# Mutating a minibinder against a Stomatobaculum thioredoxin family protein

The binder covered a mostly helical surface near the C-terminus of a thioredoxin family protein from Stomatobaculum, along with an adjoining strand. This surface combined basic side chains with a nonpolar patch. All structures and outcomes were computed rather than measured, so the binding effects may be mistaken.

Target sequence: MTVEIKQYGAETCAPCVAIRRKLEEWQQAHPTVIYRYLPIEDHQEEAAQKGILSVPTVIAVIDGTEVAREAGYFSLDKMLTRLERYMKMAGEAES

Starting binder, 86 residues: SRFERILRLIKYVEEEARDEEVRKALRRLIEIFRKYGGTLSEREVFRILSKRISNLFKKITSKYGDDDEDVDAVEFLYLIFPKIFR

In silico complex, binder last:
Amino acid sequence: MTVEIKQYGAETCAPCVAIRRKLEEWQQAHPTVIYRYLPIEDHQEEAAQKGILSVPTVIAVIDGTEVAREAGYFSLDKMLTRLERYMKMAGEAES
Amino acid sequence: SRFERILRLIKYVEEEARDEEVRKALRRLIEIFRKYGGTLSEREVFRILSKRISNLFKKITSKYGDDDEDVDAVEFLYLIFPKIFR
Repeated sequence: MTVEIKQYGAETCAPCVAIRRKLEEWQQAHPTVIYRYLPIEDHQEEAAQKGILSVPTVIAVIDGTEVAREAGYFSLDKMLTRLERYMKMAGEAES
Repeated sequence: SRFERILRLIKYVEEEARDEEVRKALRRLIEIFRKYGGTLSEREVFRILSKRISNLFKKITSKYGDDDEDVDAVEFLYLIFPKIFR
């Protein structure tokens, strides 16, 4: 099972910095999860292809499938709680 | 096998579900797979899952909205089952 969280952000985006800090802390408690911070200015083609219109945007992927996406103003805690449920369900399917 | 993985996931979601319509729908899927699982092709399994899970997802979303644990679980089934069958 491969879990990845991608955060698209920008240097001029204060909320992006706050979400990055929280995701880094959360990832330390979930060391098998891959966290990637993606400056949107360096990933413009990918952002356009994925319909990413604003920062911050946080996308969760399990085994290559996008399972969650939040952008703008949202509760990161609620998103991560939902992701933890998905990870548990995926783990049960493997056992 | 892929059938065992999907059946295990469906059983887990059914056991954790709070909404009786979700539980009933998933029990029906479990019964179908137990009765026909050795004879169904991958396309037939995919079509059964897609139709029944999609219908369940539409129904439960209209009832509870986005922040419900049962809605989350059914949405995960809808999102992940195509991956299992590739």

Initially, binder helix 1 used R8, L9 and Y12 to contact the target between K88 and S95. From helix 4, F76 rested against target V67, Y86, M89 and A90. Binder D67, E69 and D72 formed salt bridges with target K78 or R85. Each round mutated the baseline, the best design up to that point.

## D67->Y/E69->L/E75->R

Against the target, the D67->Y/E69->L/E75->R form was predicted to perform on a par with the baseline. Loop residue Y67 traded a salt bridge with target K78 for a hydrogen bond to E70 and packing on R82. In helix 4, L69 contacted target R85 without the former salt bridge, and R75 placed a positive charge near target R82. Gains and losses may have cancelled, and the starting design was retained.

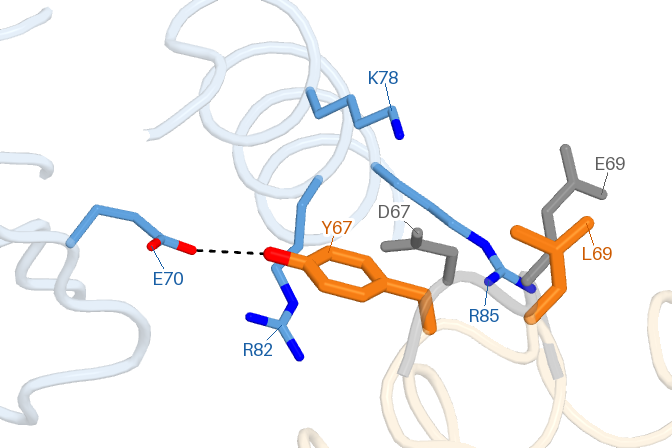
D67->Y and E69->L near target E70, K78, R82 and R85, with old side chains gray, new ones orange and target residues blue. Here and below, any dashes link polar atoms that lie close in one sampled model; the discussion ignores those that don't recur across predictions.

## R8->A

R8->A vs. the baseline: weaker predicted binding. The helix 1 arginine had lain against target S95, which alanine is probably too short to reach. The variant could not be docked reliably, leaving that explanation untested, and R8 stayed.

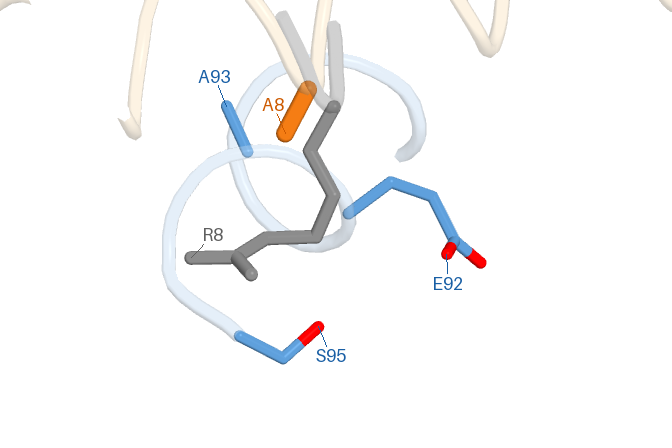
R8->A with target E92, A93 and S95.

## R5->Y/E69->P

R5->Y/E69->P in the binder was expected to raise affinity substantially. In helix 1, R5 had only grazed target A93 and E94, whereas Y5 packed against both, plausibly because a flat ring covers small nonpolar surfaces well. P69 kept contact with target R85 without a salt bridge and may have stiffened helix 4. Binder R8 shifted from target S95 to A93, and binder I80 reached target T65. Both mutations entered the baseline, their contributions unseparated.

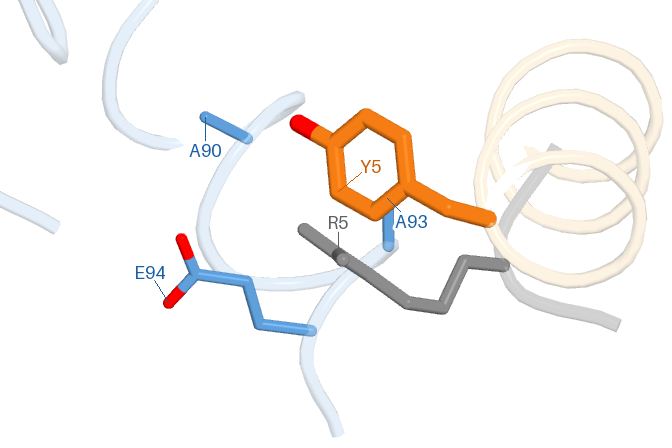
R5->Y with target A90, A93 and E94.

## Y12->F/I80->T

Once Y12->F/I80->T was introduced, the design became a weaker binder in the model. F12 preserved the tyrosine's packing on target K88, M89 and E92, but the smaller, polar T80 in helix 4 lost contact with target T65. This made I80->T the likelier cause, although it was not isolated. Neither mutation was kept.

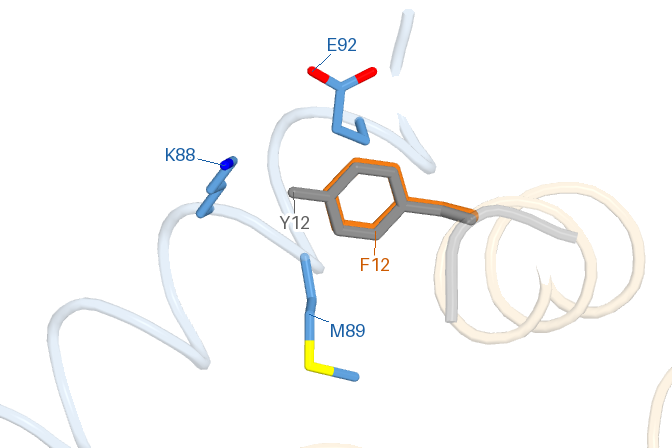
Y12->F with target K88, M89 and E92.

## Y5->R/D68->S/K83->D

The Y5->R/D68->S/K83->D form performed far worse than the baseline in the prediction and was discarded. Arginine at position 5 again only brushed target A93 and E94. Loop position 68 had no lasting target contact either way, while D83 kept the lysine's packing on target T65 and added a hydrogen bond. Binder D67 and I80 lost packing contacts. The decline was consistent with a useful ring at position 5, without proving it.

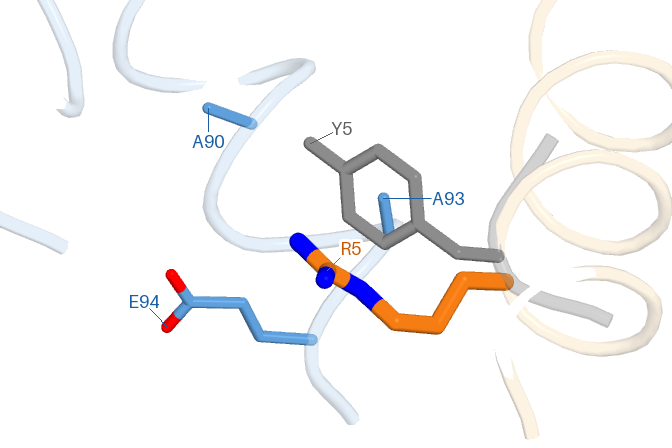
Y5->R with target A90, A93 and E94.

## L9->V/D67->Q/D72->N

L9->V/D67->Q/D72->N vs. the baseline: much weaker computed binding, so the set was dropped. No dependable complex emerged. Valine shortened a side chain that had packed on target M89 and A93, and the amides removed the charges that had paired with target K78 and R85. Either kind of loss could have mattered.

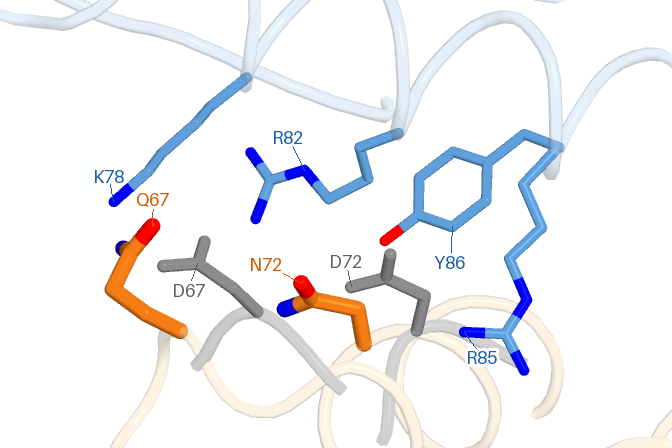
D72->N and D67->Q with target K78, R82, R85 and Y86.

## E75->F

E75->F was expected to lower affinity and was not adopted. In the baseline, this helix 4 glutamate hydrogen-bonded to target Y86. Phenylalanine cannot make that side-chain bond and only skimmed target V67 and Y86. Binder D72 gained a backbone hydrogen bond to Y86 but lost packing on R85, and I80 left T65. A polar partner apparently served Y86 better.

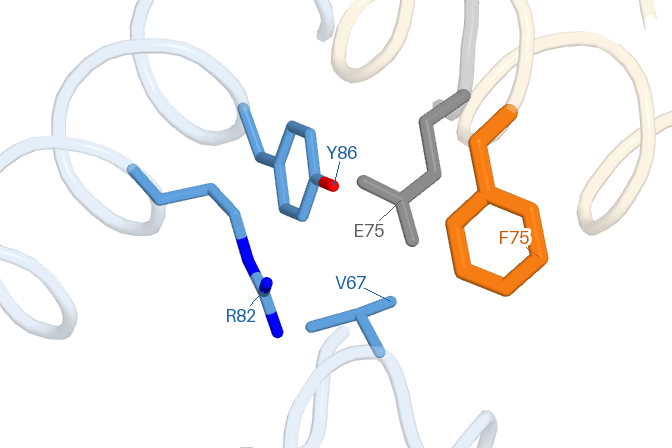
E75->F with target V67, R82 and Y86.

## Y12->R

With Y12->R, the design became a far weaker predicted binder, and its placement on the target was uncertain. The tyrosine had covered target K88, M89 and E92. Arginine probably replaced that ring poorly while bringing like charge toward K88. The mutation was rejected.

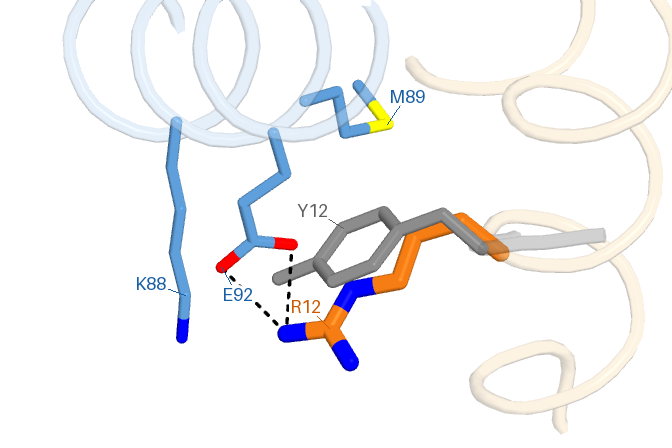
Y12->R with target K88, M89 and E92.

## L9->I

The L9->I form was predicted to perform worse than the baseline. Isoleucine retained contact with target A93 but not M89, and binder Y5 and I80 lost contact with target E94 and T65, respectively. Because the two residues are isomers, side-chain shape seemed decisive. L9 was retained.

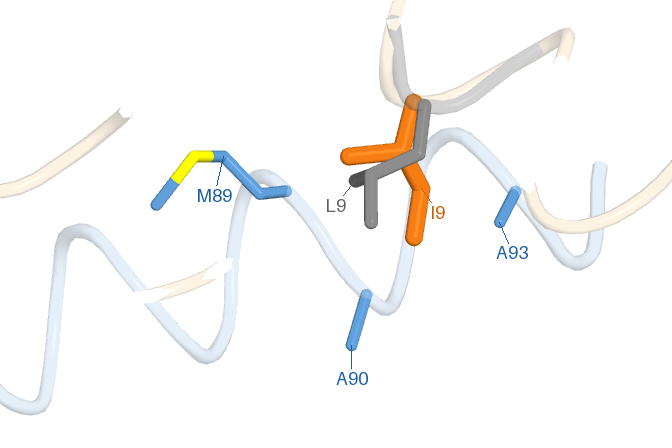
L9->I with target M89, A90 and A93.

## Y5->I/P69->A/E75->D

Y5->I/P69->A/E75->D vs. the baseline: far weaker modelled binding. The set removed the ring over target A93 and E94, replaced the proline against R85 and shortened the acid bonded to Y86. Without a trustworthy complex, these effects could not be distinguished, and none of the mutations was kept.

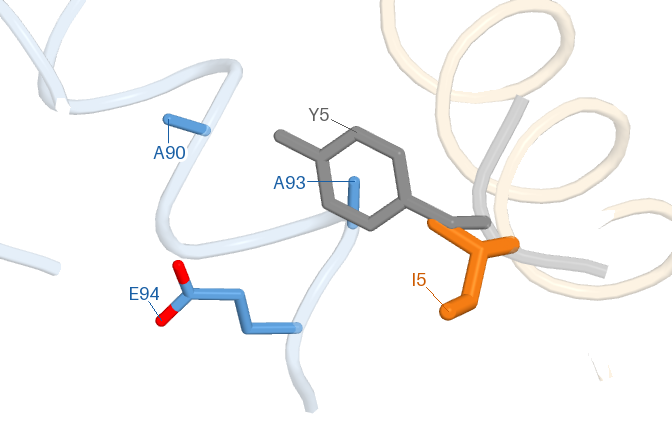
Y5->I with target A90, A93 and E94, the variant being overlaid on the earlier design's pose.

## L9->E/F76->L/I80->V

L9->E/F76->L/I80->V was expected to lower affinity sharply and was set aside. Glutamate introduced charge where leucine had met target M89 and A93. The other mutations shrank the side chains facing the target's nonpolar patch and T65. Disrupted hydrophobic packing was a plausible cause, but no reliable binding arrangement was found.

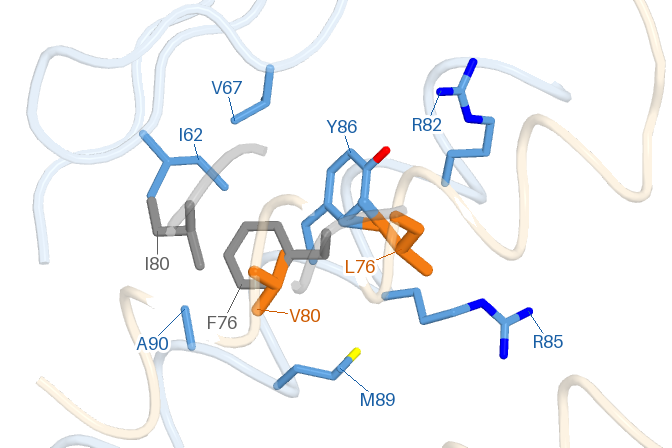
F76->L and I80->V with target I62, V67, R82, R85, Y86, M89 and A90.

## Y12->F/Y64->L/L79->I

Once Y12->F/Y64->L/L79->I was introduced, the design became a tighter predicted binder and the new baseline. F12 still covered target K88, M89 and E92, suggesting that the hydroxyl was dispensable. I79 in helix 4 kept the packing on target V67, and loop position 64 remained without steady contact. Binder V13 gained contact with target M89, perhaps reflecting a closer fit, but no single mutation could be credited. The I80 contact with target T65 disappeared here too, so that loss alone was unlikely to explain the earlier declines.

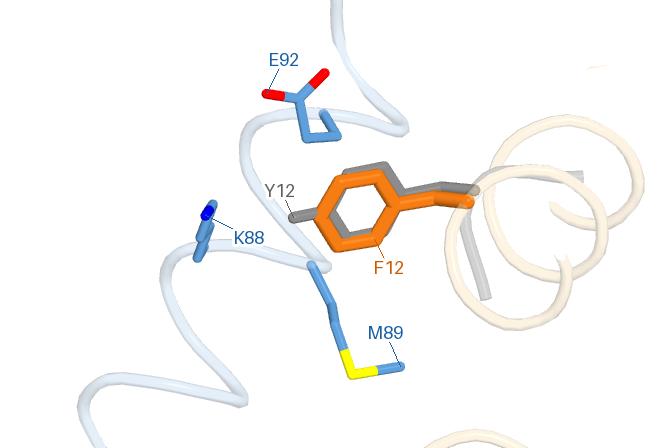
Y12->F beside target K88, M89 and E92.

## R8->Y/F12->W

The R8->Y/F12->W form was computed to perform far worse than the baseline and was abandoned. R8 had packed on target A93 and hydrogen-bonded to its backbone. Tyrosine may have failed to reproduce that bond, or tryptophan may have crowded target K88, M89 and E92. The complex was too uncertain to decide.

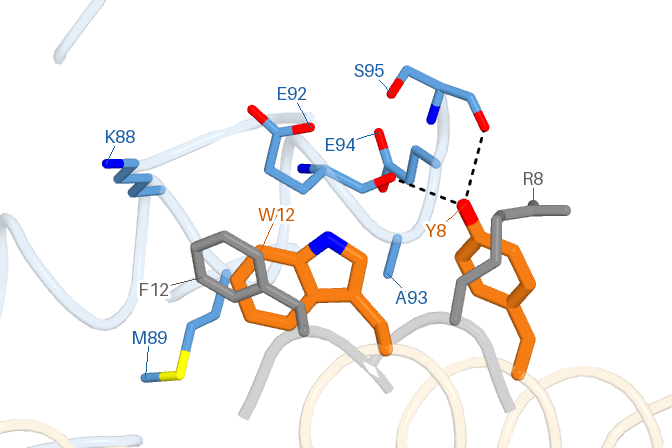
R8->Y and F12->W with target K88, M89, E92, A93, E94 and S95.

## V71->Y

V71->Y vs. the baseline: stronger predicted binding, and the mutation was carried forward. Neither residue at this helix 4 position steadily touched the target. Nearby, binder D66 took over the salt bridge with target K78 from D67, which formed a backbone hydrogen bond to target R85. The benefit was presumably indirect, possibly through repositioning of this loop.

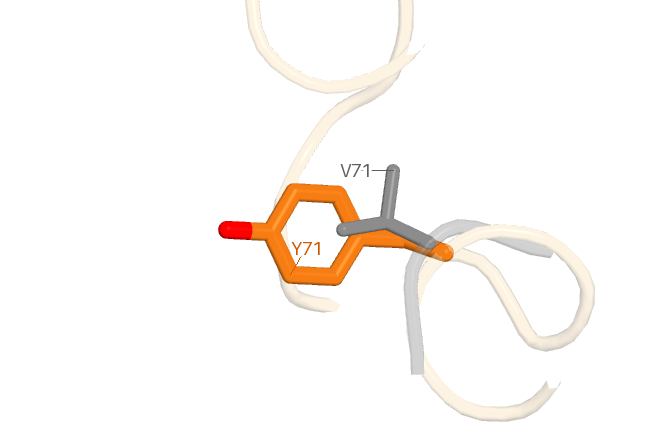
V71->Y, with no target residue near enough to be drawn.

## E4->R/R52->E/K83->S

E4->R/R52->E/K83->S was expected to leave affinity essentially intact. Positions 4 and 52, in helices 1 and 3, made no sustained target contact before or after. S83 replaced packing on target T65 with a hydrogen bond, and binder R8 gained hydrogen bonds to target S95. These brought no evident net benefit, and the baseline stood.

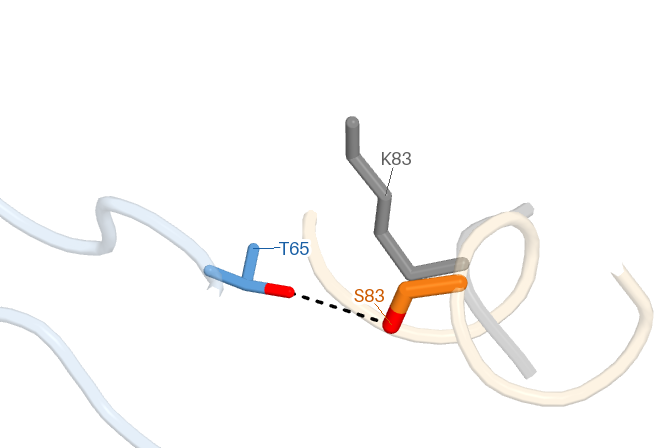
K83->S with target T65.

## P69->S/E75->N

With P69->S/E75->N, the design became a much weaker binder in the model, so both were rejected. S69 still packed on target R85, and N75 still hydrogen-bonded to Y86. Binder D67 lost its backbone bond to target R85, while D72 gained a salt bridge with R82. These shifts did not readily explain so large a decline, which may instead have reflected lost rigidity or negative charge.

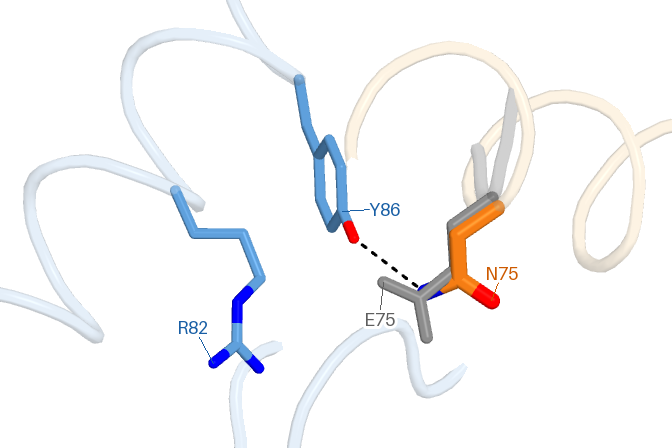
E75->N with target R82 and Y86.

## K83->S

The K83->S form was predicted to perform on a par with the baseline, which was retained. On its own, serine again exchanged packing on target T65 for a hydrogen bond, suggesting that either interaction sufficed at this position.

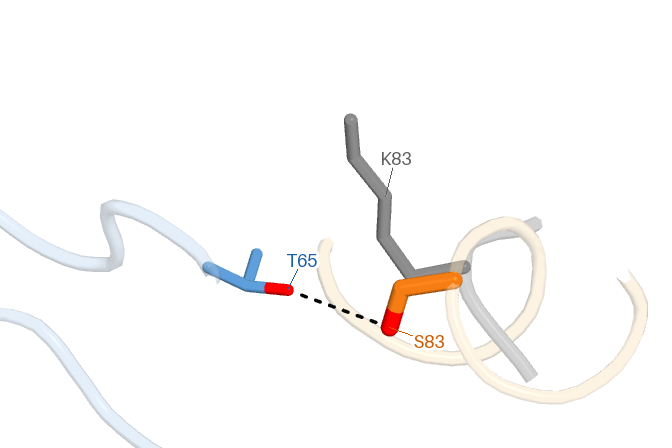
K83->S beside target T65.

## The resulting design and the target's preferences

The best design carried R5->Y/Y12->F/Y64->L/E69->P/V71->Y/L79->I. It was predicted to bind far better than the starting design, with a confidently modelled interface.

Final binder: SRFEYILRLIKFVEEEARDEEVRKALRRLIEIFRKYGGTLSEREVFRILSKRISNLFKKITSKLGDDDPDYDAVEFLYIIFPKIFR

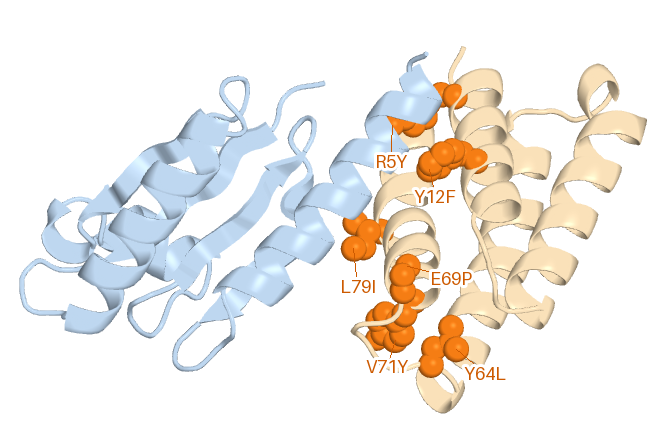
The whole final complex, with the target pale blue, the binder pale orange and side chains that differ from the start as orange spheres.

The predictions favored nonpolar coverage of the target helix around M89 and A93. In binder helix 1, this meant tyrosine at 5, leucine at 9 and phenylalanine or tyrosine at 12, with arginine at 8 reaching the A93 backbone. In helix 4, A73 and F76 packed on target M89, F76 also covered Y86 and A90, and I79 met V67.

Along the target's basic stretch, the favored design placed D66 against K78, D72 and P69 against R85, and E75 against Y86. Tyrosine at 71 helped without steady contact, while position 83 accepted lysine or serine.

Single mutations argued against alanine at 8, isoleucine at 9, arginine at 12 and phenylalanine at 75. Combined mutations suggested, less directly, that a binder should also avoid tryptophan at 12, smaller residues at 76 and 80, and the loss of Y5, P69 or the charge on D72.